Designing an antibody Fv against a Photorhabdus luminescens protein

The target is a small protein, or protein domain, from Photorhabdus luminescens subsp. laumondii TTO1. The site of interest is a largely polar surface built from helices and their adjoining loops.

Target sequence: MHISLPHWICEEDMQLFATRLKEAREARKMTQARLAELLNVDRRVYNRWERGASVPQLDAVVRIAQVLQSSLDSLVGLEPMTPPQIHNPRLQALVMQMDSLSDEDQQALIVLMDSLLKRSKMTQLLTS

Starting Fv: VH: EVKLHQSGAELVNPGASVKISCKAPGYTPSYYTIEWVKQRPGHGLEWIGEITPANGETNYNEKFKDKATFTADTSSNTAYMQLSSLTSDDSAVYYCAKNINGYWGQGTTVTVSS VL: DIELTQSPSSMYASLGERVTITCKASQDDDDYLNWFQQKPGKSPKTLIYHADKLEDGVPSRFSGSGSGQDYSLIISSLEFEDMGIYYCLQLGDNTGTFGGGTKLELK

Folding the sequences together gives this model.
């Protein structure tokens, strides 16, 4: 048993996914035939996905993301194709722990971070 | 080498229907296509059509659109072809193949008695 | 609808010969053309997929070439086990057509 794709998916959403899919595949320097083979998908079905003629169901989108090592958000257009990274490894480790703080402490951190970012933007504008 | 298992031979009366199964063993990714193929004795291969079980999409050769109906049950990894209003011209071996560039079933002989 | 003309319908060849079988399609369908071998009483066996890709386990003496509307199956040096009937299949977006077959017999 399988679920048909919802017919309310509009043409614009299908074209955005198709564009992001093509971009992610080409970033890996991979042909449609090769990616279809890795996904074990009929190449004609895969081609329809990249043309925007149809959209895969969620399980296929997850496998595409795994094979291409792309995020689901980037494939569906919720995030840029190159998500930001925190380069400072100590900062990244701390950020991963912030949700365990009390609500009061999280709010204080938000205020501090926002203030520092505004200061940084001001400095860039004054020195450029 | 055979990776698809088809249901057994059928002896049927004219005007009846028959349903042939094609089971893929093990885990099968969602978006493969099952092709159905006919071969009458002493004849070549004919493409009947195909089904993509994941979304139910089907394509039929115009010659067979009133003869064959494809269905699939993804929970059992099984595709089906039903042949209706059988005549002696429908007596043949019927094959299924996954993605056509993969593996074939062993074939199912359908014999329409006179 | 795709029409697919396979030539020759039959042929004789000697062991060690180079054999070429051709398929001409009425339409270009992005090289989604496959080649199969069928021996008497057996299921077809895929040899070549996507015009020129060799299926796993198929001897390297088999190759496929061509693009667009003109495709060939090539056996570089015929062996006894290569006798049988060969078919091409072209799959379009929503269509499929087999060639008429080529019976390959030992001379």
């Amino acid at each position: 048993m399988h679920i048909s794709l919802p017919h309310w998916i509009c043409e614009e959403d299908m074209q955005l996914f198709a564009t992001r899919l093509k971009e992610a595949r080409e970033a890996r320097k991979m042909t449609q035939a090769r990616l279809a083979e890795l996904l074990n998908v009929d190449r004609r079905v895969y081609n329809r996905w990249e043309r925007g003629a149809s959209v895969p169901q969620l399980d296929a989108v997850v496998r595409i993301a795994q094979v291409l090592q792309s995020s689901l958000d980037s494939l569906v257009g919720l995030e840029p194709m190159t998500p930001p990274q925190i380069h400072n490894p100590r900062l990244q480790a701390l950020v991963m722990q912030m949700d365990s703080l009390s609500d009061e402490d999280q709010q204080a951190l938000i205020v501090l971070m926002d203030s520092l970012l505004k200061r940084s933007k001001m400095t860039q504008l004054l020195t450029s | 080498e055979v990776k698809l298992h088809q249901s057994g031979a059928e002896l049927v009366n004219p005007g009846a229907s028959v349903k042939i199964s094609c089971k893929a063993p093990g885990y099968t990714p969602s978006y493969y296509t099952i092709e159905w193929v006919k071969q009458r004795p002493g004849h070549g291969l004919e493409w009947i059509g195909e089904i993509t079980p994941a979304n139910g999409e089907t394509n039929y050769n115009e010659k067979f659109k009133d003869k064959a109906t494809f269905t699939a049950d993804t929970s059992s990894n099984t595709a089906y072809m039903q042949l209706s209003s059988l005549t002696s011209d429908d007596s043949a071996v019927y094959y299924c193949a996954k993605n056509i560039n993969g593996y074939w079933g062993q074939g199912t002989t359908v014999t329409v008695s006179s | 609808d795709i029409e697919l003309t396979q030539s020759p319908s039959s042929m004789y060849a000697s062991l060690g010969e180079r054999v070429t079988i051709t398929c001409k399609a009425s339409q270009d369908d992005d090289d989604y053309l496959n080649w199969f071998q069928q021996k008497p009483g057996k299921s077809p066996k895929t040899l070549i997929y996507h015009a020129d890709k060799l299926e796993d386990g198929v001897p390297s003496r088999f190759s496929g070439s061509g693009s667009g509307q003109d495709y060939s199956l090539i056996i570089s040096s015929l062996e006894f086990e290569d006798m049988g009937i060969y078919y091409c299949l072209q799959l379009g977006d929503n269509t499929g057509t087999f060639g008429g077959g080529t019976k390959l017999e030992l001379k």

Every complex here is a computed model, and every binding outcome a prediction drawn from it, not a measurement. Binder residues carry H: or L: for the heavy or light chain and are numbered sequentially along each; target residues have no prefix. Each variant is built on and compared with the working design, the best so far. Initially that is the starting Fv, which cannot be placed reliably on the target.

1. Mutating H:Asn55 to Thr and H:Asn99 to His presumably leaves predicted binding about on par with the starting design. These are polar replacements in CDR-H2 and CDR-H3, and neither version settles into a trustworthy pose, so there are no contacts to interpret. Both asparagines stay.

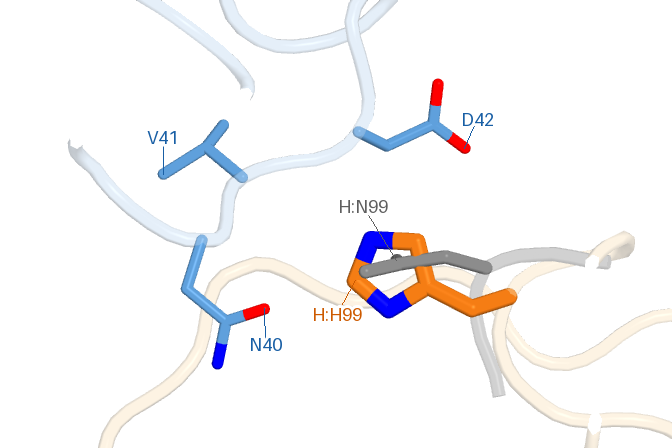
H:Asn99 to His with target Asn40, Val41 and Asp42; in the close-ups the old side chain is gray, the new one orange and target residues blue. Each close-up shows one of several predicted models, with close polar atoms joined by dashes; only those that persist from model to model count as bonds in the text.

2. Following H:Tyr31 to Leu, the Fv is predicted to bind more weakly. This CDR-H1 position stays hydrophobic but loses its aromatic ring and hydroxyl. Either might matter, though with the pose still uncertain, contacts cannot tell us. The tyrosine is retained.

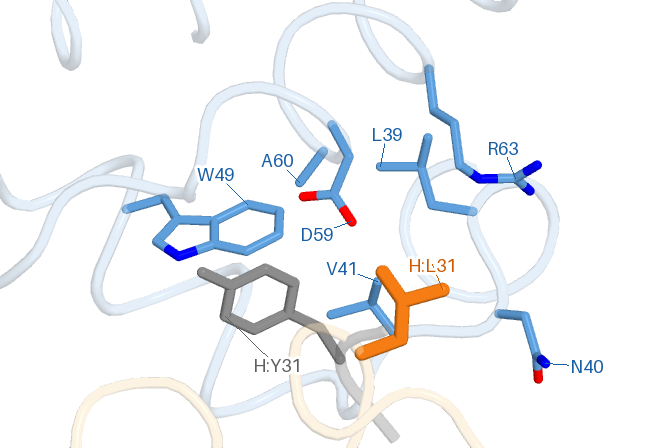
H:Tyr31 to Leu, with target residues including Val41, Trp49, Asp59 and Ala60.

3. H:Thr52 to Val, H:Ile100 to Glu and L:Asp93 to Ala: predicted binding improves, and a well-defined pose appears. H:Val52 in CDR-H2 makes a nonpolar contact with Val45, and the backbone of L:Ala93 in CDR-L3 hydrogen-bonds to Arg48. H:Glu100 in CDR-H3 lies against Asp42, a like-charge pairing that neighbouring arginines may offset. The credit cannot be divided, and all three enter the working design.

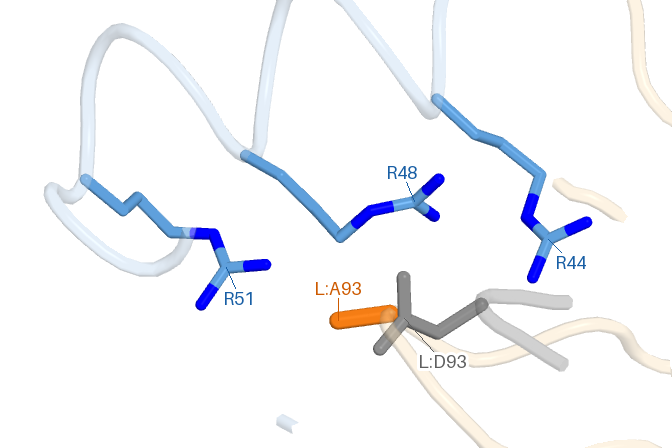
L:Asp93 to Ala, with target Arg44, Arg48 and Arg51.

4. With H:Ser30 to Leu, H:Glu57 to Asp, L:Tyr32 to Asp and L:His50 to Asn, computed affinity declines. H:Ser30 rests against Asn40, whereas the leucine only grazes Asp59. Shortening H:Glu57 gives up its Arg48 salt bridge and its packing on Met1 and Arg48. L:Asp32 trades the tyrosine's packing on Arg43 and Arg44 for an Arg44 salt bridge, and L:Asn50 keeps the hydrogen bond to Arg43 but not the packing. H:Glu50 also pairs with Arg48, yet the new ion pairs apparently cannot repay what is lost. The set is dropped.

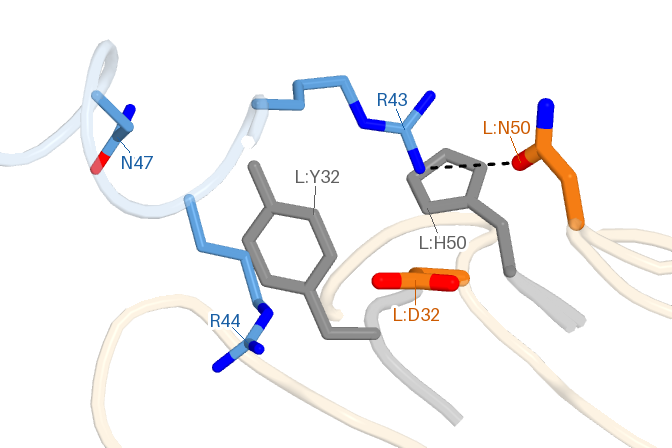
L:Tyr32 to Asp and L:His50 to Asn, with target Arg43, Arg44 and Asn47.

5. What happens with H:Glu57 to Gln and L:Leu91 to Gln is that modelled binding goes down, and the pose becomes unreliable. The first removes a charge paired with Arg48; the second puts an amide where CDR-L3 leucine packs against Arg44. Either could contribute, and neither is kept.

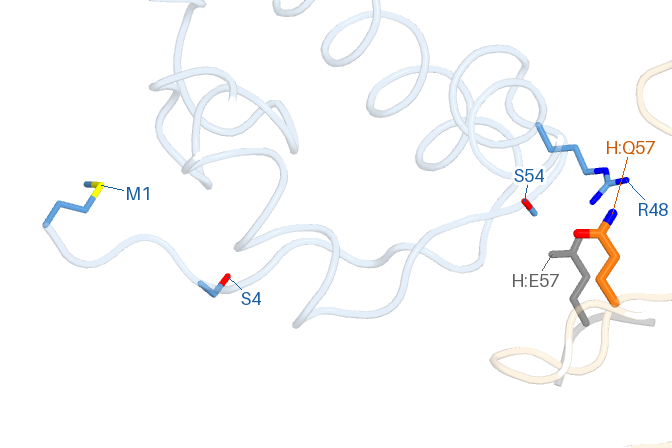
H:Glu57 to Gln, with target Met1, Ser4, Arg48 and Ser54.

6. Together, H:Pro29 to Glu and H:Thr33 to Asn push predicted binding upward. Position 29 only brushes Asn40 either way. H:Thr33 hydrogen-bonds to Asp42, while asparagine, whose longer amide both donates and accepts, bridges Asp42 and Arg48. H:Glu50 gains an Arg48 salt bridge too. These gains plausibly outweigh losing the H:Val52 contact with Val45 and the H:Tyr31 hydrogen bond to the Gln57 backbone. Both CDR-H1 mutations carry forward.

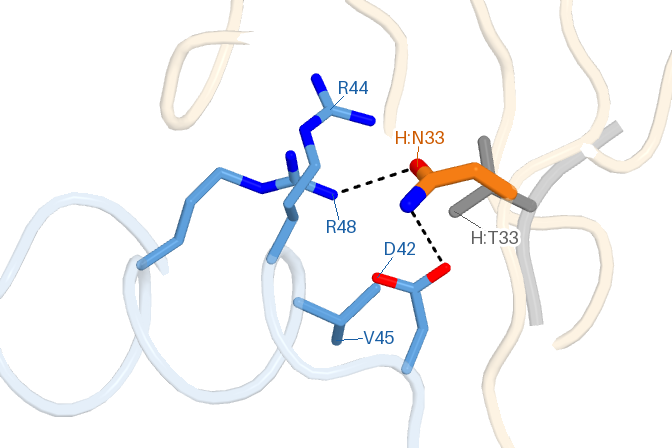
H:Thr33 to Asn, with target Asp42, Arg44, Val45 and Arg48.

7. On its own, L:Asn94 to Thr makes the Fv superior to the working design in predicted binding. The asparagine hardly reaches Arg44 and Arg48, but threonine packs against Arg48, perhaps because its branched, methyl-bearing side chain suits the arginine's aliphatic stem. H:Tyr31 also comes to rest on Asp59. The threonine is adopted.

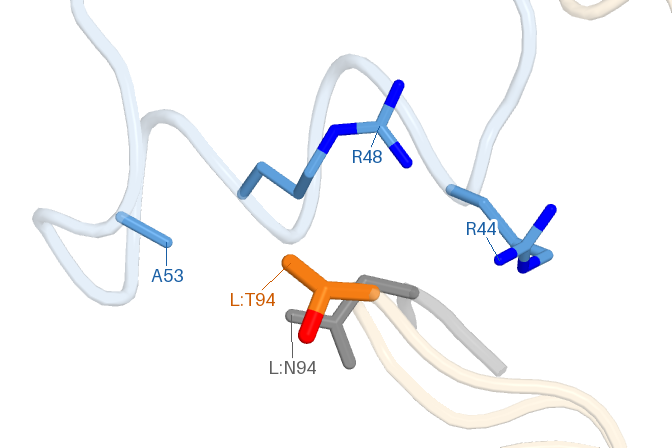
L:Asn94 to Thr, with target Arg44, Arg48 and Ala53.

8. After H:Asn55 to Asp, L:Asp31 to Leu, L:Ala51 to Thr and L:Lys53 to Glu, the Fv is expected to bind more strongly. Two previously idle positions engage: L:Leu31 in CDR-L1 packs on Asn47, and the charge reversal at L:53 in CDR-L2 forms a salt bridge with Arg43. H:Asp55 lies on Gln57 as the asparagine does, L:51 still has no lasting contact, and L:Ala93 loses a backbone hydrogen bond to Arg44. The new contacts are a reasonable explanation, though none is tested alone. All four mutations are kept.

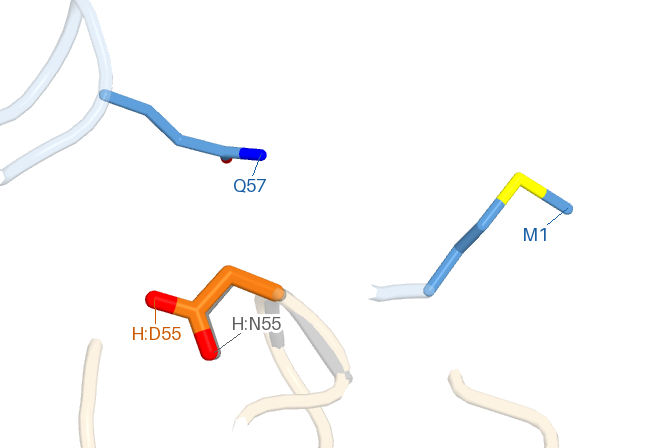
H:Asn55 to Asp, with target Met1 and Gln57.

9. L:Asp30 to Glu: predicted binding holds roughly steady. The charge is conserved, and neither side chain makes a persistent target contact from this CDR-L1 position, so the added length seems to buy nothing. Aspartate stays.

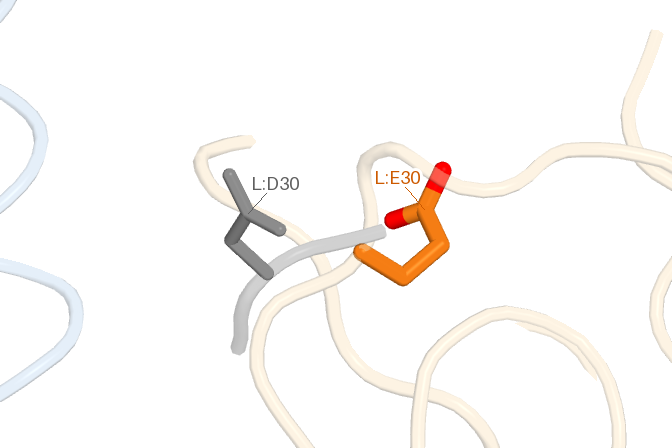
L:Asp30 to Glu, with the old binder laid onto the new pose and no target residue near enough to draw.

10. For H:Ser30 to Asn, H:Tyr31 to Val, H:Glu50 to Lys and L:Tyr32 to Met, computed affinity falls sharply, and no dependable pose remains. In the working design, H:Ser30 hydrogen-bonds to the Asn40 backbone. H:Tyr31 packs against Val41, Trp49, Asp59 and Ala60, hydrogen-bonds to Gln57 and Asp59, and pairs backbone to backbone with Asp42; valine has neither its reach nor its hydroxyl. Lysine at H:50 puts a positive charge where glutamate pairs with Arg44 and Arg48, and L:Tyr32 gives up its ring against Arg43 and Arg44. Any of these could be costly, and all are discarded.

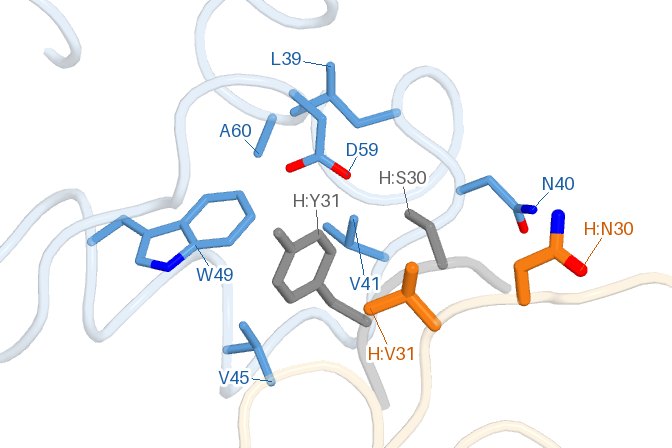
H:Tyr31 to Val and H:Ser30 to Asn, laid onto the earlier design's pose, with target residues including Asn40, Val41, Trp49 and Asp59.

11. What H:Thr28 to Gln, H:Asn33 to Tyr, H:Asn59 to Tyr and L:Leu91 to Asp do to predicted binding is send it far down, leaving the pose unresolved. H:Thr28 contacts Asn40 through its backbone, and H:Asn59 scarcely meets Arg48. Likelier culprits are a bulky ring replacing the H:Asn33 bridge between Asp42 and Arg48, and a carboxylate replacing leucine's packing on Arg44, but that is inference. The working design stands.

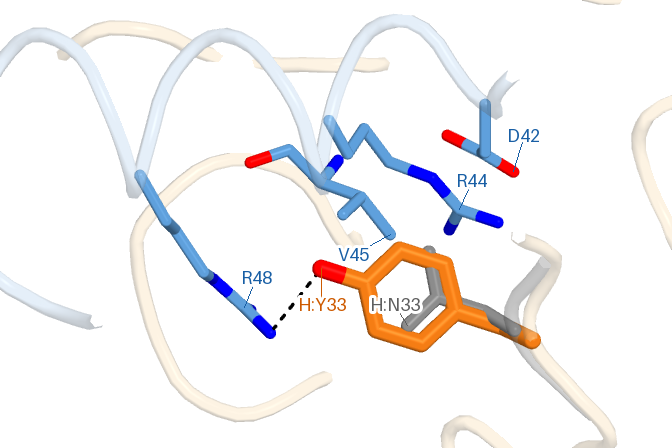
H:Asn33 to Tyr, with target Asp42, Arg44, Val45 and Arg48.

12. The mutation H:Asn99 to Gln moves modelled binding upward. Neither residue holds a steady target contact, so the effect is probably indirect, perhaps through the shape of CDR-H3. H:Asn33 gains a backbone hydrogen bond to Asp42, while H:Glu35 approaches that same acid, so the contacts explain the gain only partly. Glutamine is carried forward.

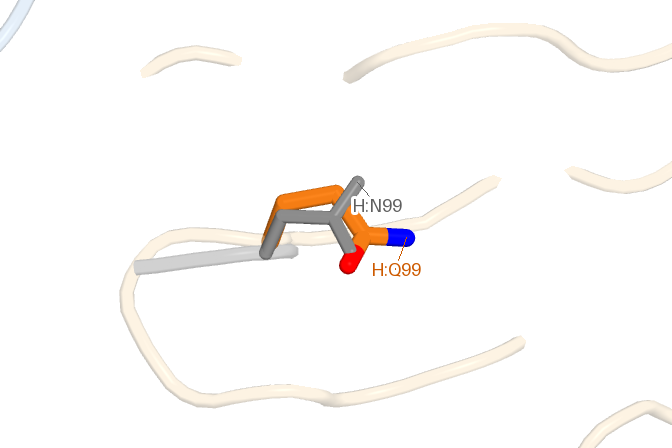
H:Asn99 to Gln, with no target residue close enough to draw.

13. In terms of predicted binding, H:Asn59 to Trp leaves the Fv about level with the working design. The indole packs on Arg48, which asparagine only skims, but neighbouring H:Glu57 loses both its packing and its salt bridge there. One CDR-H2 contact seems simply to replace another, and asparagine stays.

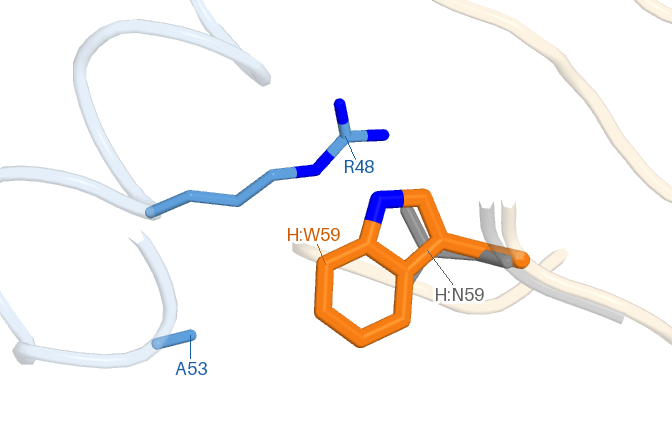
H:Asn59 to Trp, with target Arg48 and Ala53.

14. Following H:Tyr31 to Asp, H:Glu57 to Asp, L:Gly92 to Ser and L:Ala93 to Pro, the Fv is predicted to bind far more weakly. Neither aspartate engages the target, so the tyrosine's network and the H:57 salt bridge vanish. L:Ser92 just grazes Arg44, to which the glycine backbone hydrogen-bonds. Proline, which constrains the main chain, loses alanine's backbone bond to Arg48 and its packing on Arg51. Backbone bonds from H:Thr28 to Asn40 and H:Asn33 to Asp42 go too. The damage cannot be pinned on one mutation, and none is kept.

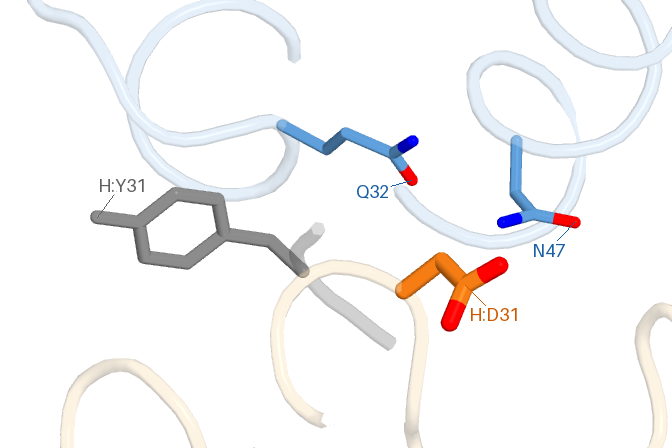
H:Tyr31 to Asp, with the old binder laid onto the new pose, and target Gln32 and Asn47.

15. H:Glu57 to Trp: computed binding is about unchanged. Tryptophan still packs on Arg48 but cannot form the salt bridge. Elsewhere H:Val52 regains Val45, H:Asn33 packs on Asp42, and H:Ser30 gains a hydrogen bond to Asn40 as H:Thr28 loses one. The salt bridge thus looks replaceable, so its loss alone need not explain variants 4, 5 and 14. Glutamate stays.

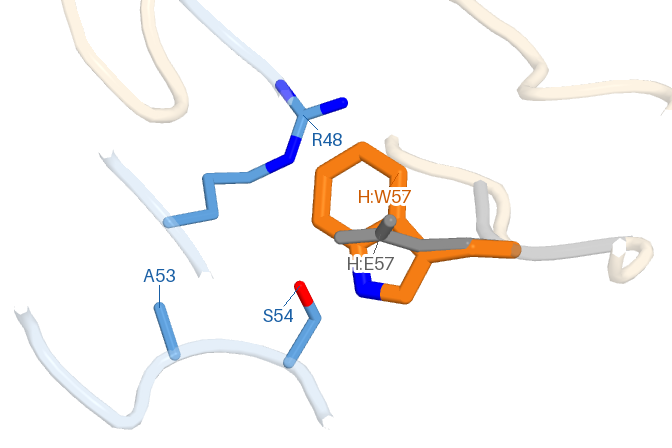
H:Glu57 to Trp, with target Arg48, Ala53 and Ser54.

The best design overall is variant 12, accumulating the mutations of variants 3, 6, 7, 8 and 12. It has a confidently modelled interface and far better predicted binding than the start.

Final Fv: VH: EVKLHQSGAELVNPGASVKISCKAPGYTESYYNIEWVKQRPGHGLEWIGEIVPADGETNYNEKFKDKATFTADTSSNTAYMQLSSLTSDDSAVYYCAKQENGYWGQGTTVTVSS VL: DIELTQSPSSMYASLGERVTITCKASQDDDLYLNWFQQKPGKSPKTLIYHTDELEDGVPSRFSGSGSGQDYSLIISSLEFEDMGIYYCLQLGATTGTFGGGTKLELK

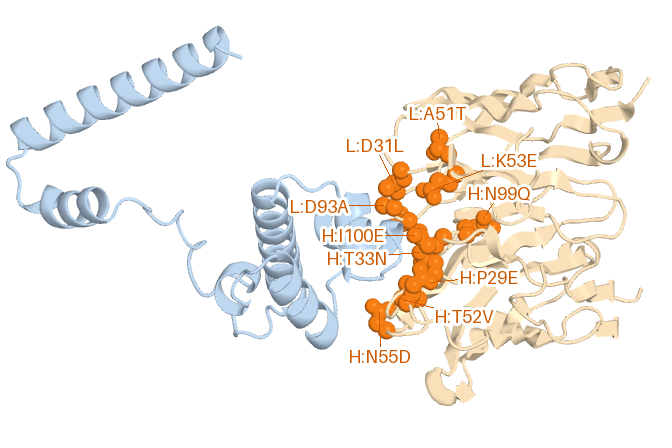
The whole final complex, target pale blue and binder pale orange, with side chains that differ from the start as orange spheres.

The predictions favor a binder that surrounds Arg43, Arg44 and Arg48 with both acids and packing surfaces. H:Glu100 pairs with Arg43, H:Glu35 with Arg44, H:Glu50 with Arg44 and Arg48, and H:Glu57 with Arg48, and some like charge near Asp42 is tolerated. The L:Glu53 salt bridge does not persist in the final model. Aromatic L:Tyr32 and L:His50, aliphatic L:Leu91 and branched L:Thr94 lie against these arginines, while L:Leu31 covers Asn47 and small L:Gly92 and L:Ala93 offer backbone hydrogen bonds.

In CDR-H1, the models favor tyrosine at H:31 against Val41, Trp49, Asp59 and Ala60, a compact amide at H:33 between Asp42 and Arg48, and backbone pairing with Asn40 and Asp42. Glutamine at H:99 seems to help indirectly, and tryptophan at H:57 or H:59 adds nothing overall. They argue against replacing H:Tyr31 and, less certainly because these changes came in groups, against positive charge at H:50, bulk at H:33, proline at L:93, and trading the light chain's arginine packing for small polar or acidic side chains.